A glutamate on a loop, next to a run of largely hydrophobic strands, marks this site on a carboxypeptidase regulatory-like domain-containing protein from a Deltaproteobacteria bacterium. The binder is a nanobody, numbered sequentially along its chain. All structures and binding outcomes here are computed, and none has been measured.

Target: MSFARLLAPLALLSAFTACFEKEVGCDDYAAASVQLALVNEAGDPVSGASVIATTEDGDIVCEDWDSSGVYTCGYEVSGLFVITIEAEGYDPLELELEVGLTDDECHVETVQATVVLIAPAP

Starting nanobody: QVQLQESGGGLVQTGGSLRLSCKASGRTSGIDAVAWSRQAPGKQREFVASIGWNVNVTYYSGSVKGRFTVSRDNAKETVYLQMNDLKPEDSAVYYCAAYIPPDENTPGENGLYWGRGTQVTVSS

Computed backbone of the complex, before any changes:
Amino acid sequence: MSFARLLAPLALLSAFTACFEKEVGCDDYAAASVQLALVNEAGDPVSGASVIATTEDGDIVCEDWDSSGVYTCGYEVSGLFVITIEAEGYDPLELELEVGLTDDECHVETVQATVVLIAPAP
Amino acid sequence: QVQLQESGGGLVQTGGSLRLSCKASGRTSGIDAVAWSRQAPGKQREFVASIGWNVNVTYYSGSVKGRFTVSRDNAKETVYLQMNDLKPEDSAVYYCAAYIPPDENTPGENGLYWGRGTQVTVSS
């Protein structure tokens, strides 16, 4: 019995075509996926934390570039984000949130949130 | 000033459930998030869970994740803590706190505003 049919290449071409259709009609800025403002109980920003987002596409280090306490977790990555926050003096936290797309599917709808870090207290 | 009042505490058997309420009143427009913390006798007060006031972002301590759920009802200005599969180590006074961020128009009103607490006791 010989199965000399190689039909797999046609399915791959269809997948490539679908992947390229999302660029038409979009502007060229990149939207942040998640922005977290980490603050202490007084509302002061908390910089220097380890903030790591796990997504379907892999891990993202969330960056606080100007030490403002605002951590940006990726650009134009949608879907489920599981975010681990570790800061000195605080118990570790885990957030779970979903990042969707805009109606025209050109950008993610940025999720912005404040995380109030509450230290153990006597 | 914002004021918070917890309710719904009580005595429950291990494996049972309770739902706590945190009612906000007064100047609630500045609230950004509400958190639950707890303190058992002889222990430090520890974080339990939080929810955004205007954004549905929730987070939990590792000790309660999967058993507790935080939610809110904006019309009632109330945050809830649903506690399931309760264990004796969950026994504590539970406090809610409202976080008010800094605002140039109302300097000095930022920070955490705590309720008076509600007792939860889980018997074995």

The glutamate is the target's Glu41, which initially meets the binder's Arg45 and Leu112. The binder's Phe47, Val57, Tyr59 and Tyr99 lie across the strands. Each step makes substitutions in the reference, the best design so far.

The first step combines Ser29Phe in CDR1 with Pro102Leu in CDR3. Ser29 has no lasting target contact, and Pro102 only grazes the target's Gly43. The pair seems strongly unfavorable to predicted binding. The variant has no reliable pose, and such sparse contacts do not explain why.

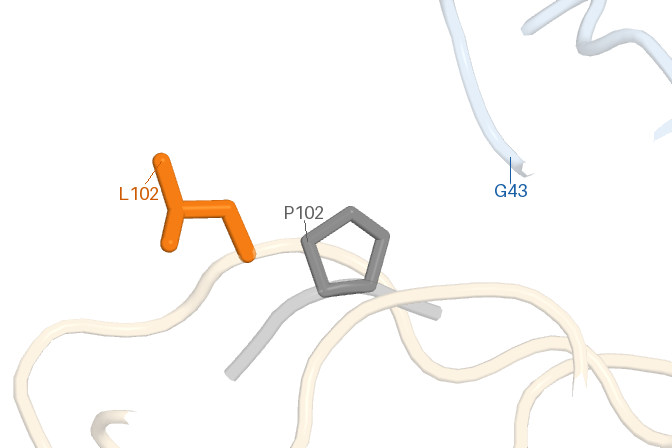
Pro102Leu near target Gly43, with the old side chain gray, the new one orange and target residues blue. Here and below, any dashes link polar atoms that lie close in one sampled model; some don't hold up in repeat predictions, and the text doesn't count them.

Next come Asp32Met and Gly111Tyr. Asp32, in CDR1, hydrogen-bonds to target Thr114, while Gly111, in CDR3, brushes target Glu41 and Ala42. The variant is predicted to bind far more weakly than the reference, with no dependable placement. Methionine may forfeit the hydrogen bond, or tyrosine may crowd the loop.

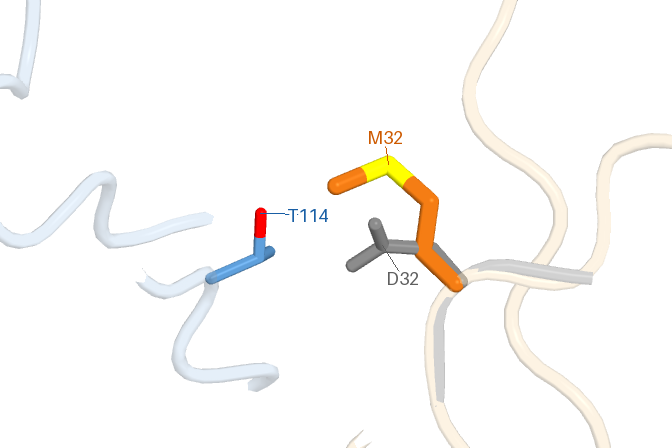
Asp32Met beside target Thr114.

Leu112Pro changes a CDR3 residue that rests on target Glu41 and Ile118 and shares a backbone hydrogen bond with Glu41. Predicted engagement is reduced. The pose shifts, proline settles against target Ala42, and the framework's Gln39 and Arg45 lose hydrogen bonds to the target's tail. Asp32 and Tyr99 gain bonds to the target backbone, apparently too little compensation in this setting.

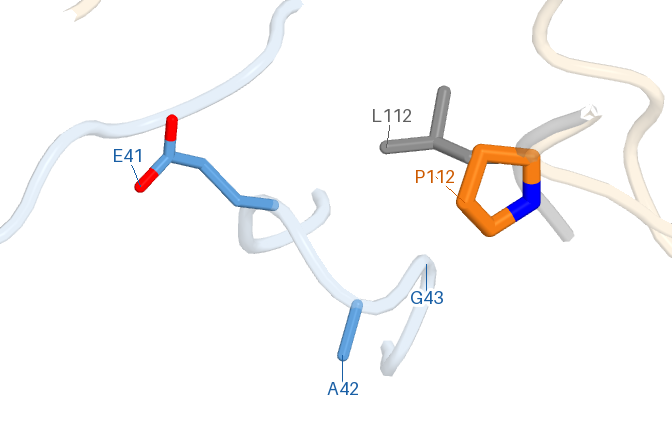
Leu112Pro with target Glu41, Ala42 and Gly43.

Ala35Met and Tyr99Ser follow. Ala35, in CDR1, just reaches target Ile118, whereas Tyr99, in CDR3, covers target Val39, Gly43, Thr114 and Val116. Together they lower predicted affinity sharply, and no clear pose remains. Losing a ring that spans loop and strand is a plausible cause, though methionine may contribute.

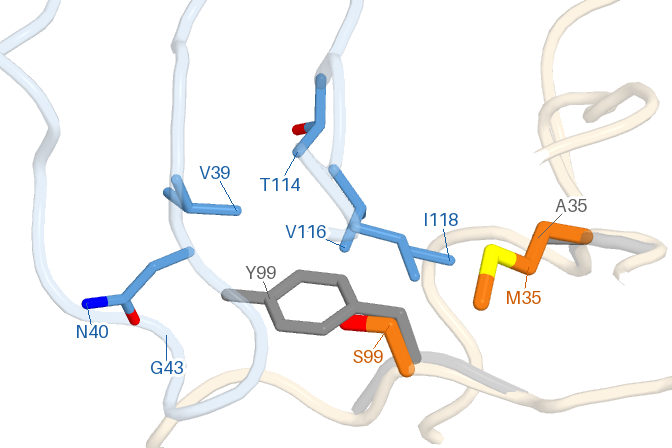
Tyr99Ser and Ala35Met near target Val39, Thr114, Val116 and Ile118.

The next step joins Tyr59Phe, Asn110Arg and Leu112Tyr. Tyr59, in CDR2, lies on target Leu93, Leu95 and Val115 and hydrogen-bonds to the Val116 backbone. Asn110 bonds to the backbone of target Ala42, and Leu112 holds Glu41. The trio appears highly unfavorable to modelled binding, leaving the placement uncertain. Three hydrogen-bonding positions change at once, so none can be singled out.

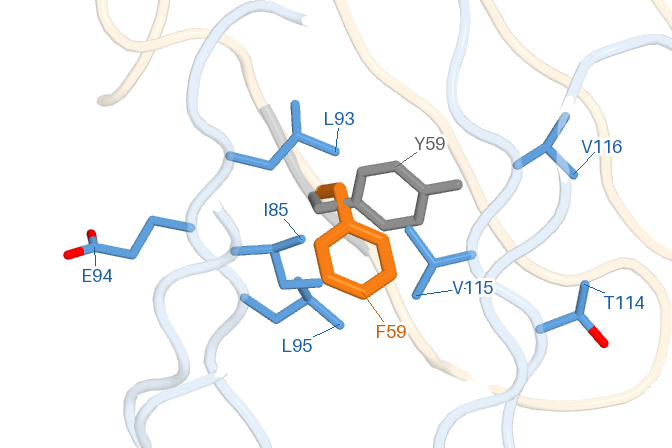
Tyr59Phe with target Leu93, Leu95, Val115 and Val116.

Asp32Gly, Ala35Val and Tyr99Lys revisit the bond to target Thr114, the light touch on Ile118 and the ring over Val39 and Val116. This variant is expected to bind much more weakly and finds no settled pose. Glycine has no side chain to bond with, and lysine probably replaces a flat ring poorly.

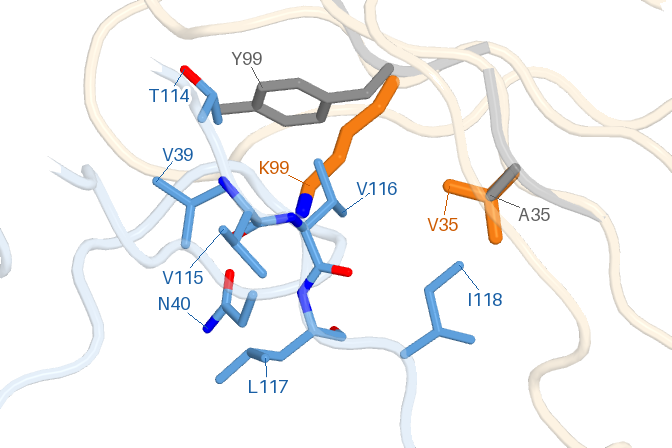
Tyr99Lys and Ala35Val near target Val39, Thr114, Val116 and Ile118.

Leu112Lys, on its own, replaces the leucine lying against target Glu41 and Ile118. Computed engagement falls steeply, with no trustworthy pose. A positive charge near a glutamate looks attractive, but the binder's Arg45 already pairs with it, and the neighboring isoleucine presumably prefers a nonpolar partner.

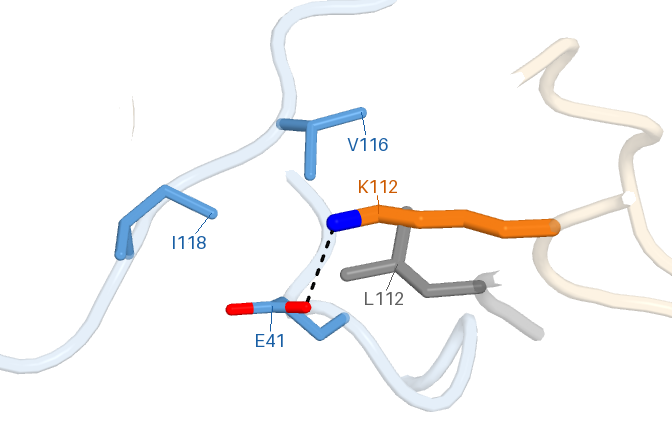
Leu112Lys with target Glu41, Val116 and Ile118.

Ala35Phe, Thr58Ser and Tyr59His come together. Ala35 skims target Ile118, Thr58 skims Leu95 and Glu96, and Tyr59 covers the patch around Leu93. They cut predicted affinity severely, and the complex is ill-defined. Histidine may be too short and polar for the patch, or phenylalanine too large for position 35.

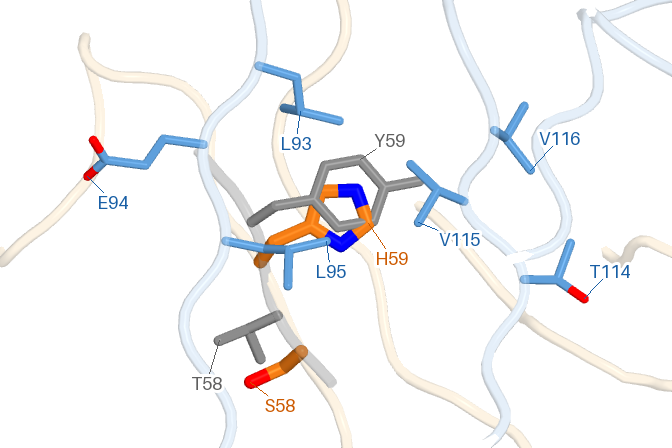
Tyr59His and Thr58Ser beside target Leu93, Leu95 and Val115.

Asp32Ser, Ala35Leu and Tyr59Phe alter the residues facing target Thr114, Ile118 and the Leu93 patch, respectively. The set seems very unfavorable to predicted binding and yields no convincing pose. Phenylalanine keeps the ring but lacks the hydroxyl that probably bonds to target Val116, although either companion could be responsible.

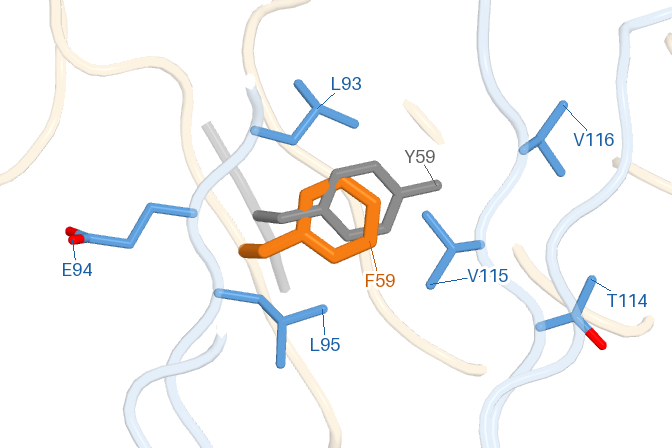
Tyr59Phe facing target Leu93, Leu95, Val115 and Val116.

Val57Trp is paired with Pro102Met. Val57, in CDR2, sits on target Leu97 and Ala113, while Pro102 lightly meets Gly43. The variant is modelled as a far weaker binder, without a secure pose. An indole may be too bulky where valine fits, but the effect of methionine cannot be separated.

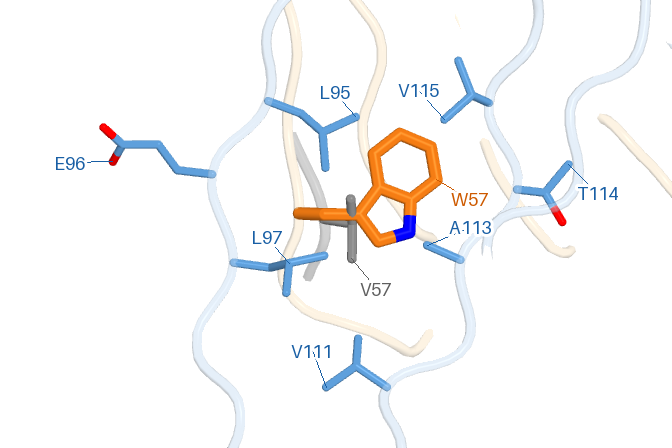
Val57Trp among target Leu95, Leu97 and Ala113.

Tyr59Trp and Leu112Arg replace the tyrosine over target Leu93 and Leu95 and the leucine against Glu41 and Ile118. Predicted engagement is greatly reduced, and the placement is unresolved. Arginine may share lysine's difficulty at 112, while tryptophan changes the ring's shape and removes its hydroxyl.

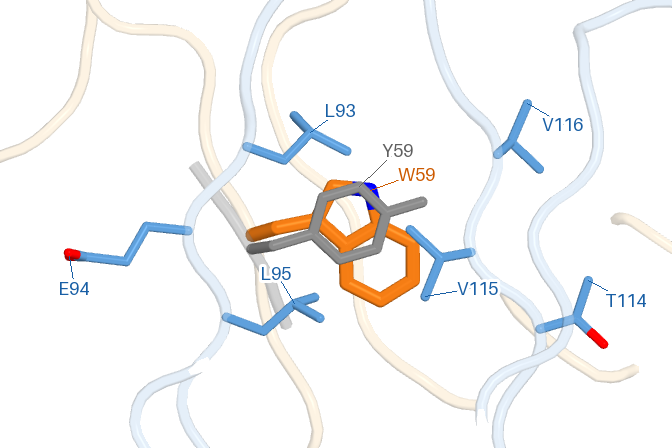
Tyr59Trp over target Leu93, Leu95 and Val115.

Tyr59Lys arrives with Gly111Asn, changing both the ring on target Leu93, Leu95 and Val115 and the glycine near Glu41. Expected affinity drops heavily, with no credible pose. Burying a charge on that greasy patch is a likely cost, though asparagine's part is unknown.

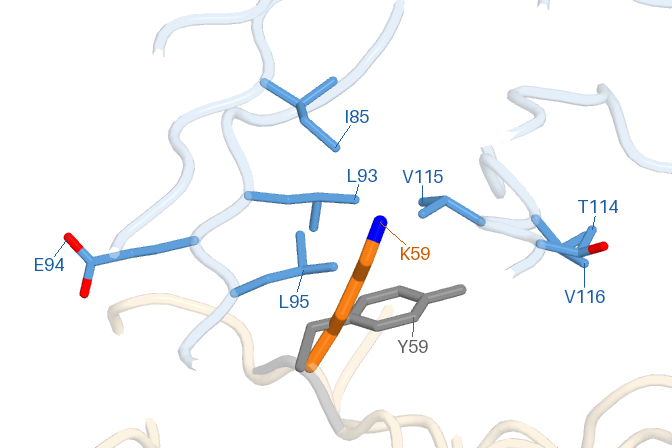
Tyr59Lys near target Leu93, Leu95 and Val115.

Tyr59Glu changes only that tyrosine, with its hydrophobic contacts and its bond to the target's Val116 backbone. It appears strongly unfavorable to predicted binding, and no firm pose emerges. Here the loss belongs to position 59 alone. A carboxylate presumably can neither cover the leucines nor donate a hydrogen bond as the phenol can.

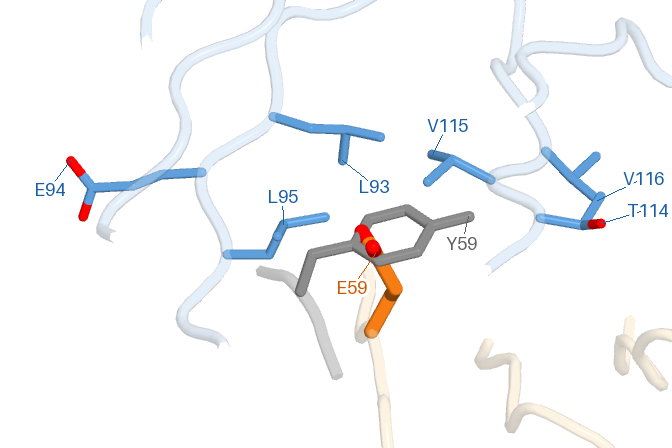
Tyr59Glu with target Leu93, Leu95, Val115 and Val116.

Gly111Ala adds a methyl group where the binder only brushes target Glu41 and Ala42. The variant is predicted to bind more strongly and becomes the reference. Ala111 nestles against Ala42 and forms a backbone hydrogen bond with Glu41. The binder's Pro102 now rests on target Gly43, while Asn110 gives up its bond to Ala42. Alanine may steady CDR3 while adding little bulk.

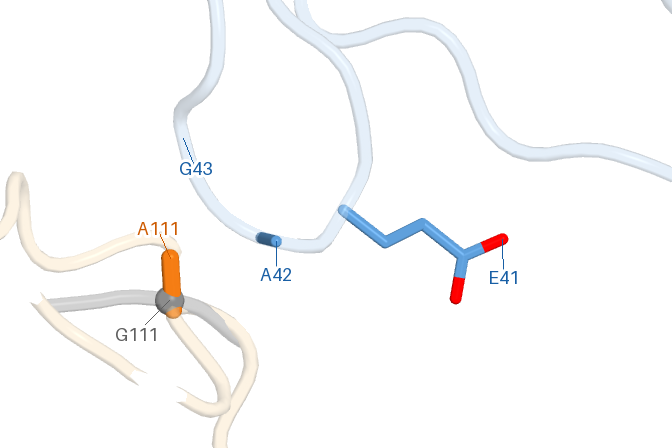
Gly111Ala beside target Glu41, Ala42 and Gly43.

Val57Ile and Leu112Pro are made on this background, where Val57 touches target Leu97 and Ala113, and Leu112 touches Glu41 and Ile118. Predicted engagement improves, and both are carried forward. The pose shifts, placing Ile57 on target Leu95 and Leu97 and Pro112 on Ala42. The binder's Asp32 draws closer to target Ala113 and Thr114, as Gln44 and Arg45 release contacts with the tail. Proline alone was unfavorable earlier, so its effect may depend on Ala111, or isoleucine may outweigh its cost.

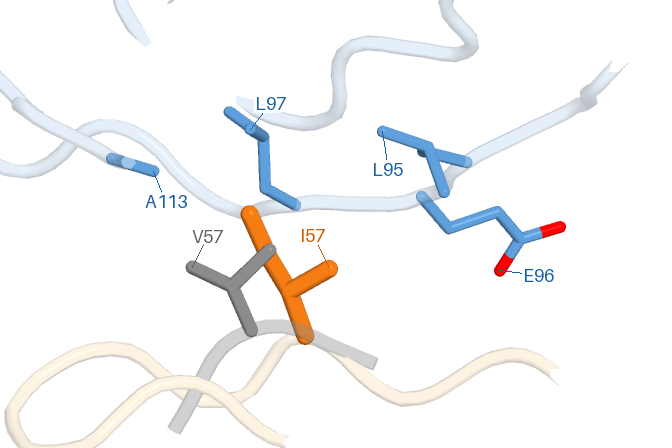
Val57Ile with target Leu95, Leu97 and Ala113.

Asn56Asp, Pro102Leu and Asp103Gly involve peripheral residues. Asn56 grazes target Glu96, Pro102 now grazes Ala37, and Asp103 has no persistent contact. The three raise predicted affinity and enter the reference. Asp56 still hardly meets Glu96, and neither Leu102 nor Gly103 holds the target. Elsewhere, the binder's Pro107 reaches target Ser68, Glu109 reaches Pro45, and Arg45 regains its salt bridge with Glu41, while Asp32 leaves Ala113. An indirect reshaping of CDR3 is plausible, but no single substitution can take the credit.

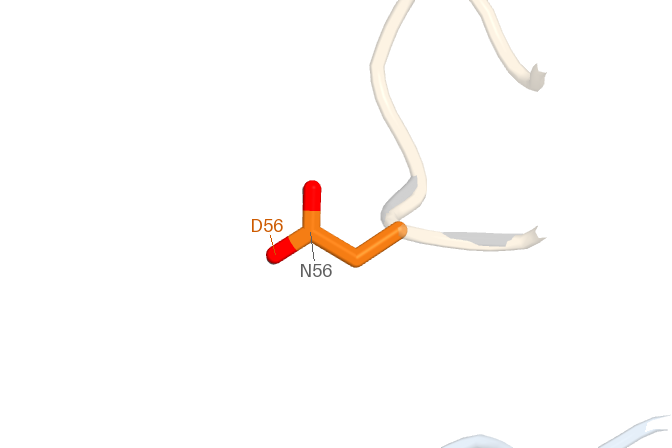
Asn56Asp, with no target residue close enough to be drawn.

Tyr59Trp is now combined with Glu109Phe. Tyr59 here spans target Leu93, Leu95, Val115, Val116 and Ile118 and keeps its hydrogen bond, while Glu109 leans on target Pro45. The pair seems highly unfavorable to modelled binding, with no well-defined pose. This fits a need for tyrosine at 59, although tryptophan again has a companion.

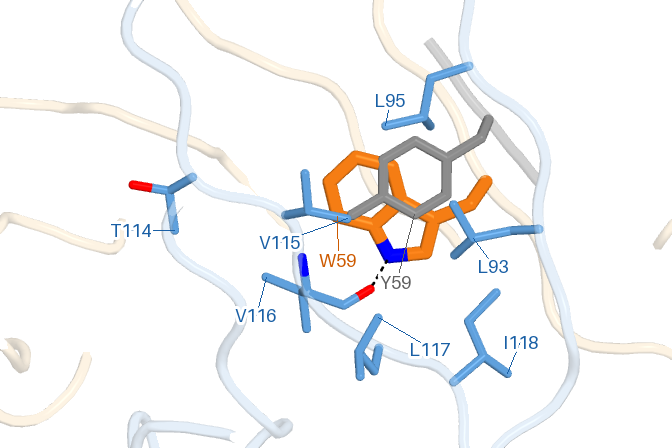
Tyr59Trp near target Leu93, Leu95, Val115, Val116 and Ile118.

Ile57Leu rearranges the branching of the side chain on target Leu95 and Leu97. The variant is predicted to bind about as strongly as the reference, which keeps isoleucine. Leucine touches the same two residues, though the binder's Tyr59 loses its packing against target Val116. Either isomer appears to suit this surface.

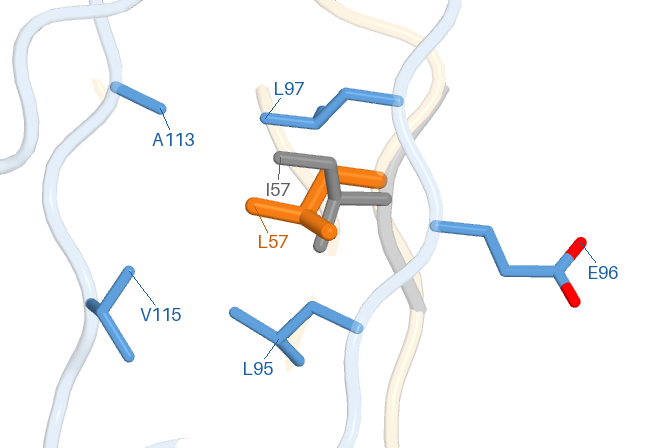
Ile57Leu with target Leu95, Leu97 and Ala113.

The best design overall carries Asn56Asp, Val57Ile, Pro102Leu, Asp103Gly, Gly111Ala and Leu112Pro. It is predicted to bind far better than the starting nanobody, with a confidently modelled interface.

Final nanobody: QVQLQESGGGLVQTGGSLRLSCKASGRTSGIDAVAWSRQAPGKQREFVASIGWNVDITYYSGSVKGRFTVSRDNAKETVYLQMNDLKPEDSAVYYCAAYIPLGENTPGENAPYWGRGTQVTVSS

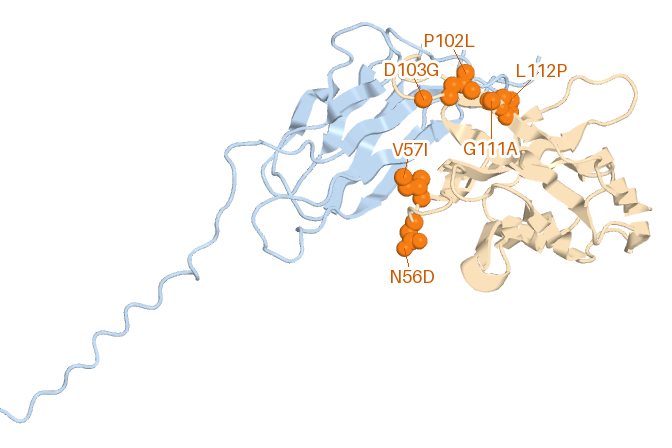
The whole final complex, with the target pale blue, the binder pale orange and side chains that differ from the start as orange spheres.

The predictions favor a binder that covers the target's hydrophobic strands and adds a few well-placed polar contacts. Tyrosine at binder position 59 lies across target Leu93, Leu95, Val115 and Ile118 and bonds to the Val116 backbone. Every variant replacing it fares much worse, though only glutamate is tested alone. Position 57 suits isoleucine or leucine against target Leu95 and Leu97, and the binder's Phe47 covers Val116 and Ile118. Tyr99 bridges the target's loop and strand, and Asp32 bonds to target Thr114. Both are best kept, with the caveat that they are only changed alongside other residues.

At the target's Glu41 loop, the models favor the salt bridge from Arg45, a backbone bond from Asn110 to target Gly43, and a small alanine at 111, with proline at 112 succeeding only in company. They argue against charge at 59 and lysine at 112 and, less certainly, against enlarging Ala35 or putting bulky aromatics at 57 or 111.